User: The surface this nanobody covers on a Pseudomonadota hydrolase spans a strand, a helix and nearby loops.

Target: MNTTRPKTIFVDVDDTLVRSVGQTRIPMAAVIAHIRRLHDAGHLLYLWSSGGADYARASAEELGIAHCFQAFLPKPQAYIDDQAVADWRFCRHILPANSGEIE

Starting binder: QVQLVESGGGLVQAGGSLRLSCAASGSILGILSMGWYRQAPGKQRELVAAIFGGDTKHYGDFVKGRFTISRGNAKNTVYLQMNSLSVEDTAVYYCAAYVPLGRSRSERYWGQGTQVTVSS

Predicted starting complex, target first:
């Protein structure tokens, strides 16, 4: 793991930390454990959700990982930037099942 | 549309016990998970306990083994057993529930709150 250069990492709630299976909400334990490792490694984590900042905060509190995050945010409906997100040179999209690819 | 009704609050002496109940109604799609929060005057609302599917539970650090969250057989009811109460536990206790919203998201609902007052 490269711990000499902290990364800024945005993490989603639904289908990332929790999922709805058979009409029940279940923690995704492997992802949650990896979030704790990323925090302990010194990365800057932000939790965001289309459900809003309060929804993200409550979810992290209930999962026992709120302390891992610098802030809780809504997902944007728009962003104002001179570059599209697809053109950001140092931003990776990592699926929850592949969370271990970032260390 | 979804309503949560808490009951079981009241006045209790320090060292005593209370059992809170919360009943959810109005969710045709069911209740995904439930929890308890509290808010004392001048303080922010804080997690007391949460219960997920598969009976996974999490408690706020201040609980220190004194409280137990559980769900009723119908999954629309949650309980909080509070033992060894102290004055610092005096607060309004709120039930929270998550219900399905679309394919994979959930929406959080709050109850009206029930007062717990612990006398020294």
């Amino acid at each position: 793991m490269n711990t000499t250069r902290p990364k800024t990492i945005f993490v989603d709630v639904d289908d990332t930390l929790v999922r709805s299976v058979g009409q029940t909400r279940i923690p995704m334990a492997a992802v949650i454990a990896h979030i704790r490792r990323l925090h302990d490694a010194g990365h800057l984590l932000y939790l965001w959700s289309s459900g809003g900042a309060d929804y993200a905060r409550a979810s992290a509190e209930e999962l026992g990982i709120a302390h891992c995050f610098q802030a809780f945010l809504p997902k944007p409906q728009a962003y104002i930037d001179d570059q599209a997100v697809a053109d950001w040179r140092f931003c990776r999209h990592i699926l929850p099942a592949n969370s271990g690819e970032i260390e | 549309q979804v309503q949560l009704v808490e009951s079981g609050g009241g006045l209790v002496q320090a060292g005593g016990s209370l059992r809170l109940s919360c009943a959810a109604s109005g969710s045709i799609l069911g209740i995904l998970s439930m929890g308890w929060y509290r808010q004392a005057p001048g303080k922010q609302r804080e997690l007391v306990a949460a219960i997920f599917g598969g009976d996974t539970k999490h408690y706020g650090d201040f609980v220190k083994g004194r409280f137990t969250i559980s769900r009723g057989n119908a999954k629309n009811t949650v309980y909080l057993q509070m033992n060894s109460l102290s004055v610092e536990d005096t607060a309004v206790y709120y039930c929270a529930a998550y219900v399905p919203l679309g394919r994979s998201r959930s929406e959080r609902y709050w109850g009206q709150g029930t007062q717990v007052t612990v006398s020294s």

What holds them together?

Advisor: Every structure and binding outcome here is computed, not measured. With each chain numbered sequentially, binder L32 and G53 form backbone hydrogen bonds with target R25, while binder Y37 and Y98 hydrogen-bond to target E62. Each mutant is built from and compared with the reference, the best design so far.

User: Binder H58 touches target E62 and G64, and binder S104 hydrogen-bonds to target D15. After H58L and S104Y, how well does it bind?

Advisor: Probably better, so both changes stay. The pose shifts: L58 meets target P27, I32 and L63, Y104 meets target S50, G51 and Y55, and binder S33 hydrogen-bonds to target E62. Nonpolar packing may outweigh binder L32's lost backbone bond.

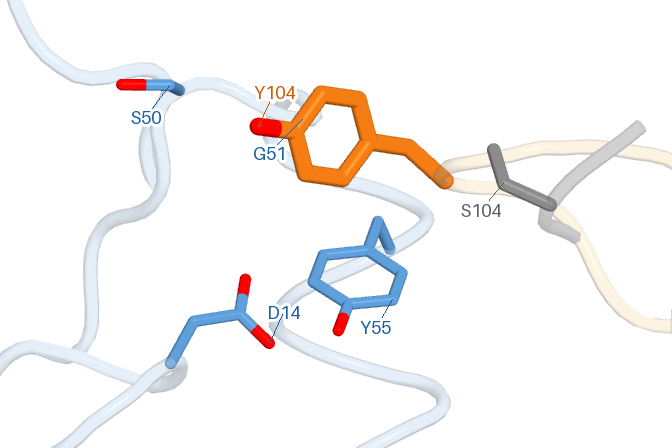
S104Y, old side chain gray and new orange, with target D14, S50, G51 and Y55 in blue. Only one of the repeated predictions is pictured each time, with dashes for its possible hydrogen bonds; the discussion ignores those that don't recur across predictions.

User: Binder G53 grazes target T24 and R25, and binder Y98 rests on target E62. Does binding rise after G53H and Y98T?

Advisor: No, it is predicted to fall, and no reliable pose emerges. Histidine may crowd the strand, or threonine may lose the ring's packing.

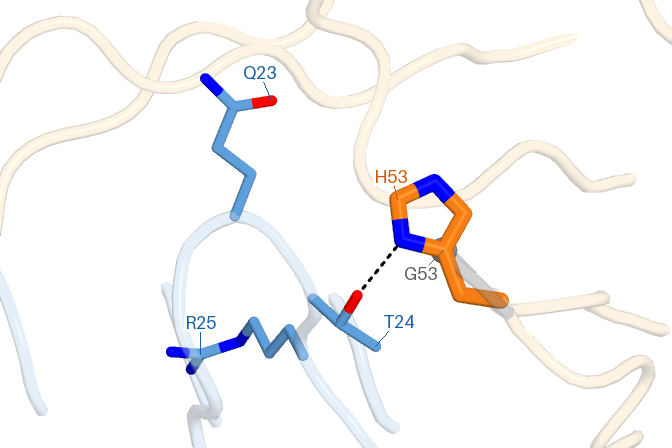
G53H with target Q23, T24 and R25.

User: Binder F52 nestles among target R25, P27, E62 and L63. Is F52K, with G53A and Y98A, a gain or a loss?

Advisor: Seemingly a large loss, with no dependable modelled placement. Removing two aromatic rings could hollow out the interface.

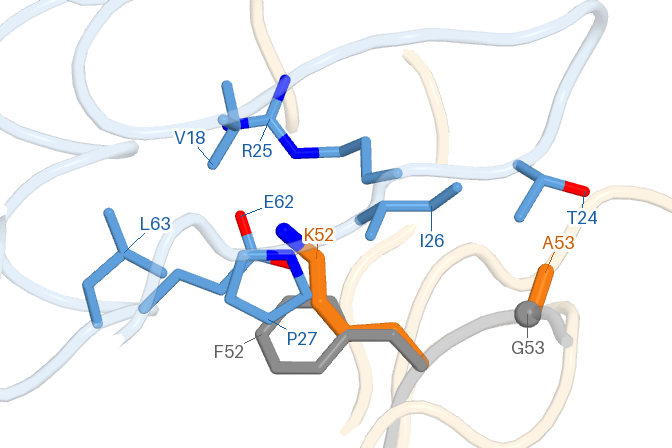
F52K and G53A with target R25, P27, E62 and L63.

User: Binder R103 lacks a steady partner, Y104 touches target S50, G51 and Y55, and binder R108 salt-bridges target E61. How does the R103T, Y104S, R108L mutant compare?

Advisor: It is predicted to bind better and becomes the reference. In a shifted pose, L108 lies against target E61 and E62, while binder T103 and S104 make no lasting contact. Y104's packing thus seems dispensable, though no single change can take credit.

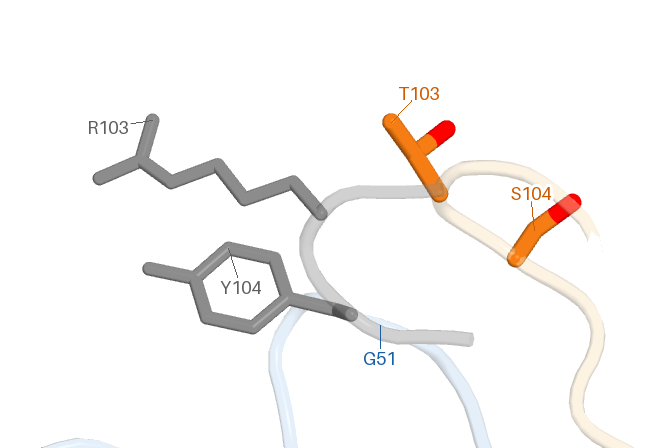
Y104S and R103T with target G51.

User: Binder P100, in CDR3, has no stable contact. Is P100I a stronger binder?

Advisor: Yes, stronger in the predictions, and it is kept. I100 reaches target Q23, plausibly adding packing at the rim, and binder L108 moves onto target A58.

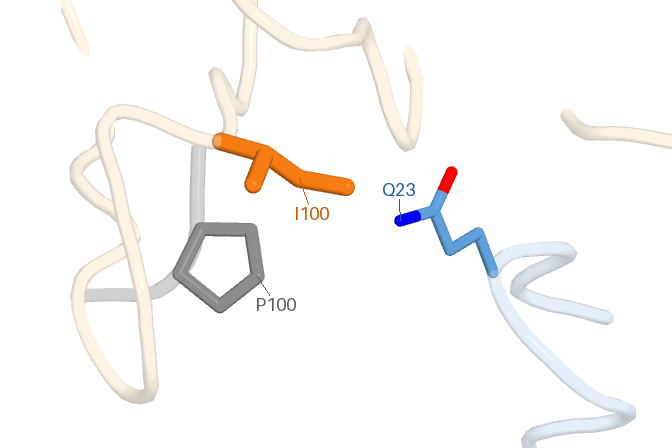
P100I with target Q23.

User: Binder F52, in CDR2, still contacts target R25, P27, E62 and L63. How well does F52W bind?

Advisor: Probably far less well. Its pose is uncertain, perhaps because tryptophan is too bulky to fit between strand and helix.

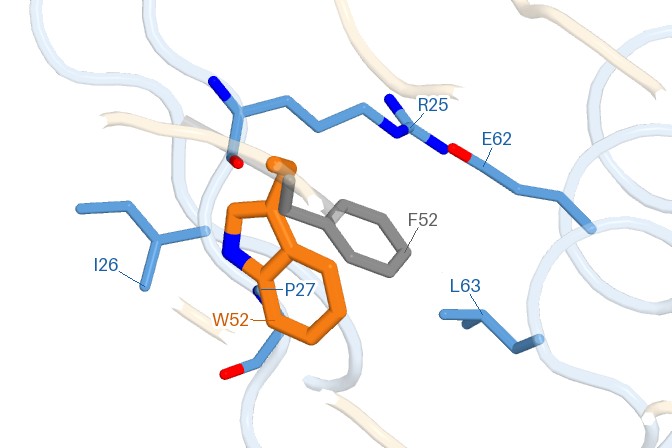
F52W with target R25, P27, E62 and L63.

User: Binder L32, like F52, leans on target R25. Determine whether binding rises after L32K and F52D.

Advisor: No, predicted binding falls steeply, leaving no trustworthy pose. Aspartate near target E62 and lysine near target R25 could both meet repulsion.

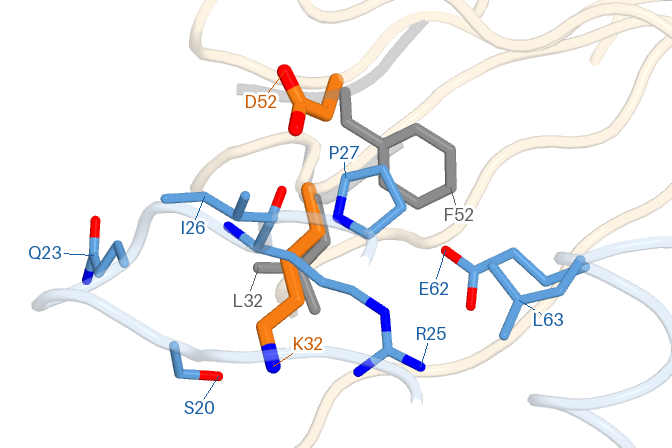
F52D and L32K with target Q23, R25, P27 and E62.

User: Is F52Q alone, at that same contact between strand and helix, a gain or a loss?

Advisor: A large predicted loss, with the placement unresolved. Glutamine is neutral, so losing the nonpolar ring seems costly even without adding charge.

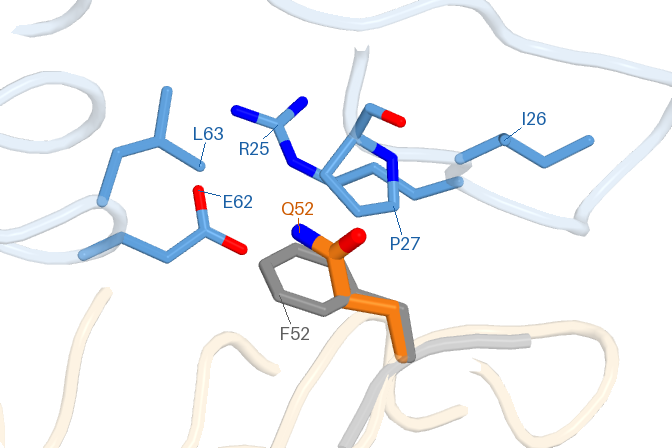
F52Q with target R25, P27, E62 and L63.

User: Binder L58 touches target P27, and binder L108 touches target A58. Following L58E and L108N, how does the mutant compare?

Advisor: It is expected to bind far worse than the reference and finds no clear pose. Polar replacements probably suit these nonpolar partners poorly.

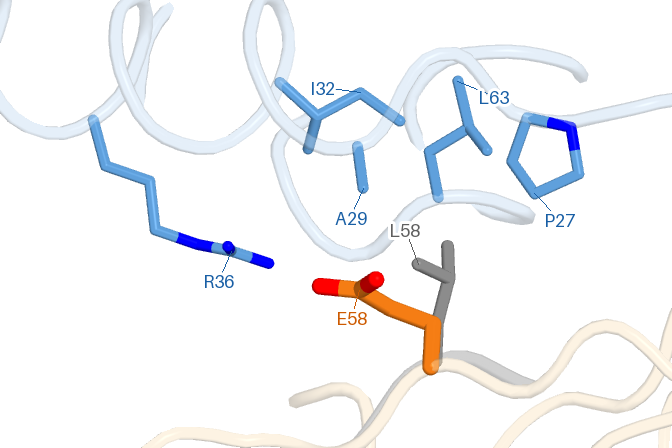
L58E with target P27, I32, R36 and L63.

User: Binder S33, in CDR1, hydrogen-bonds to target E62. Is S33H stronger?

Advisor: No, it is computed to be far weaker, with no settled pose. A small hydroxyl may fit beside the carboxylate where a ring cannot.

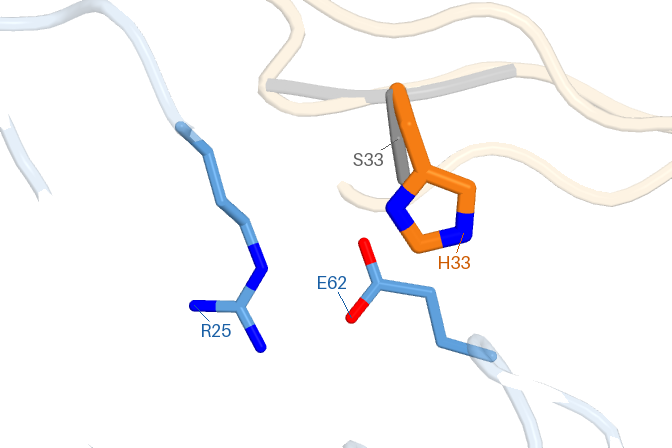
S33H with target R25 and E62.

User: How well does it bind after F52L replaces the ring lying against target P27 and L63?

Advisor: Probably much less well, and its position is unreliable. Hydrophobicity alone seems insufficient without phenylalanine's flat shape.

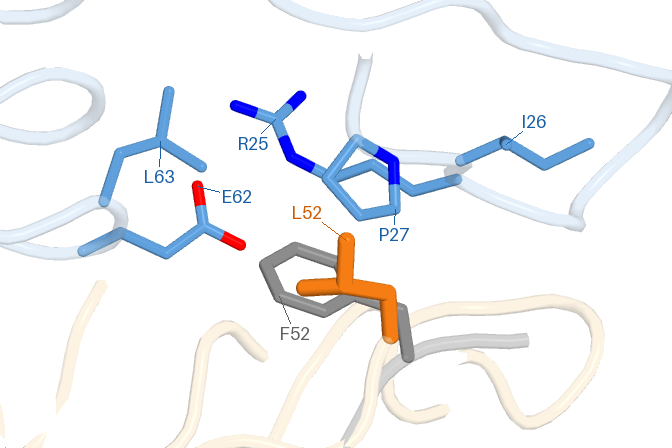
F52L with target R25, P27, E62 and L63.

User: Binder F52 spans strand and helix, and L108 rests on target A58. Does binding rise with F52W and L108R together?

Advisor: No, it drops sharply in the predictions, without a credible pose. F52W alone does likewise, so this says little about the arginine.

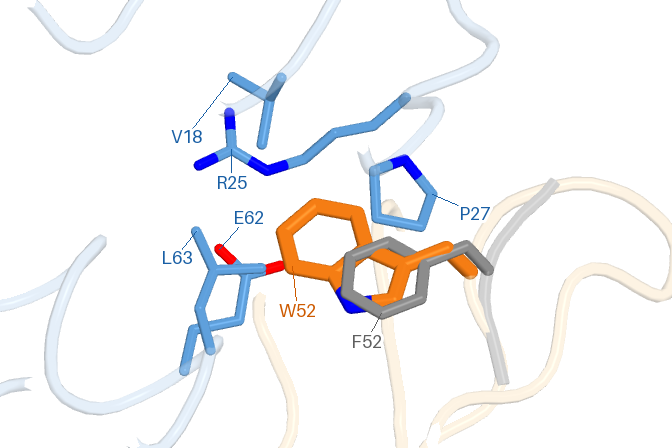
F52W with target V18, R25, P27, E62 and L63.

User: Binder T56 touches target P27, and binder L108 still meets target A58. Is T56M with L108R a gain or a loss?

Advisor: A predicted gain, and both carry forward. M56 covers target I26 and P27. Binder R108 keeps the A58 contact, hydrogen-bonds to target S59 and salt-bridges target E62, while binder R45 pairs with target E61. Added packing and charge pairing may outweigh R108's closeness to the positive target R25.

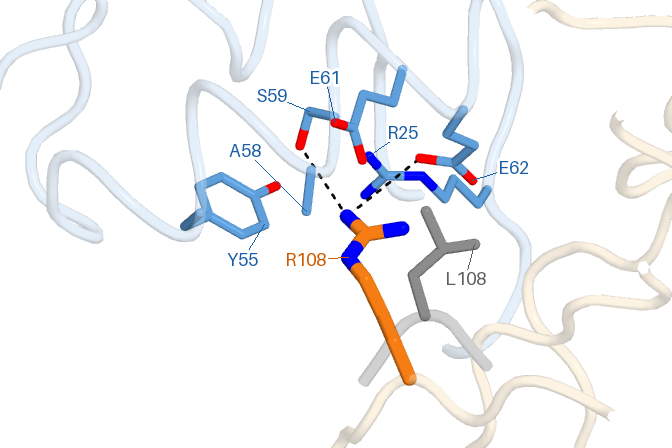
L108R with target R25, A58, S59 and E62.

User: Binder M56 and R108 hold those contacts, and binder Y98 lies against target R25 and Y55. How does the M56T, Y98R, R108D mutant compare?

Advisor: It is modelled to bind far worse. T56 loses target I26, and D108 only brushes target A58. Binder R98 takes over the bonds to target S59 and E62, also near target R25, which apparently cannot make up for the lost packing.

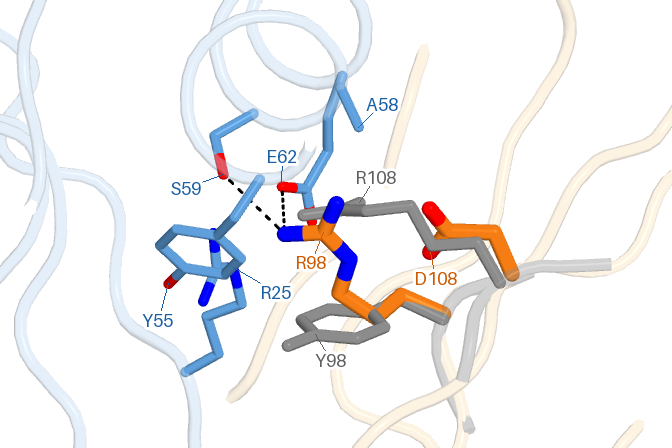
Y98R and R108D with target R25, Y55, A58, S59 and E62.

User: Binder S33 and R108 both engage target E62, while binder M56 covers the strand. Is the S33Y, M56S, R108F mutant stronger?

Advisor: No, far weaker by prediction, with no convincing pose. Likely causes include stripping two partners from target E62 and crowding it with rings.

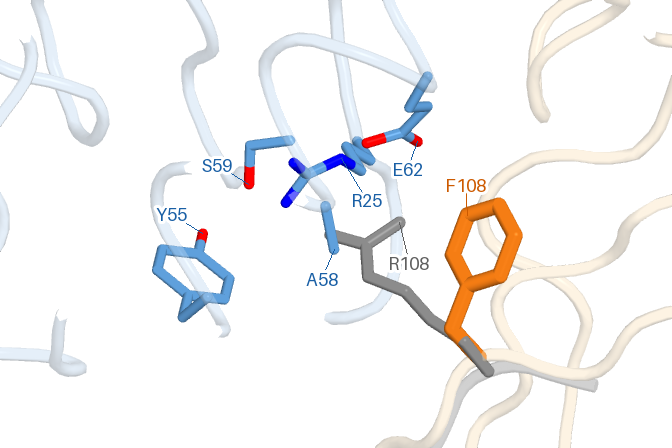
R108F with target R25, A58, S59 and E62.

User: Binder F52 and Y98 both touch target R25. After F52H and Y98W, how well does it bind?

Advisor: Probably far less well, and its contacts cannot be read reliably. Histidine may be too polar or tryptophan too large.

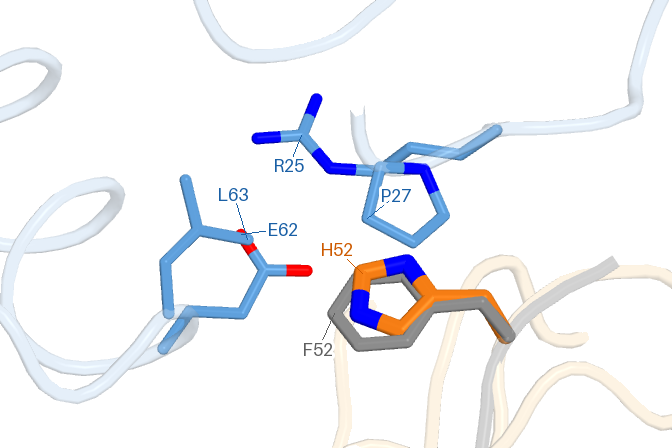
F52H with target R25, P27, E62 and L63.

User: Which design comes out best?

Advisor: The one carrying T56M, H58L, P100I and R103T, with binder S104 and R108 as they start. It has a confident modelled interface and is predicted to bind far better than the starting nanobody.

Final binder: QVQLVESGGGLVQAGGSLRLSCAASGSILGILSMGWYRQAPGKQRELVAAIFGGDMKLYGDFVKGRFTISRGNAKNTVYLQMNSLSVEDTAVYYCAAYVILGTSRSERYWGQGTQVTVSS

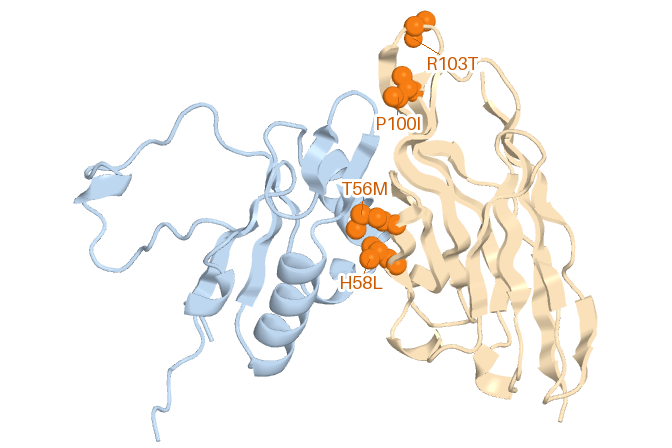
The final complex, target pale blue and binder pale orange, with side chains differing from the start as orange spheres.

User: What does this target want from a binder?

Advisor: The predictions favor nonpolar packing around target I26, P27 and L63, supplied by binder F52, M56 and L58. They also favor polar partners for target E62, namely binder S33, Y37 and R108. Along the strand and its adjoining loop, binder G53 makes a backbone bond with target R25, binder Y98 lays a ring against that same arginine, and binder I100 reaches target Q23.

The evidence is firmest for phenylalanine at binder position 52, a small serine at 33 and isoleucine at 100, since only these positions change on their own. Avoid larger, aliphatic or polar replacements for F52, rings at 33 and, more tentatively, bulk at 53, acids at 58 or 108, and replacing Y98.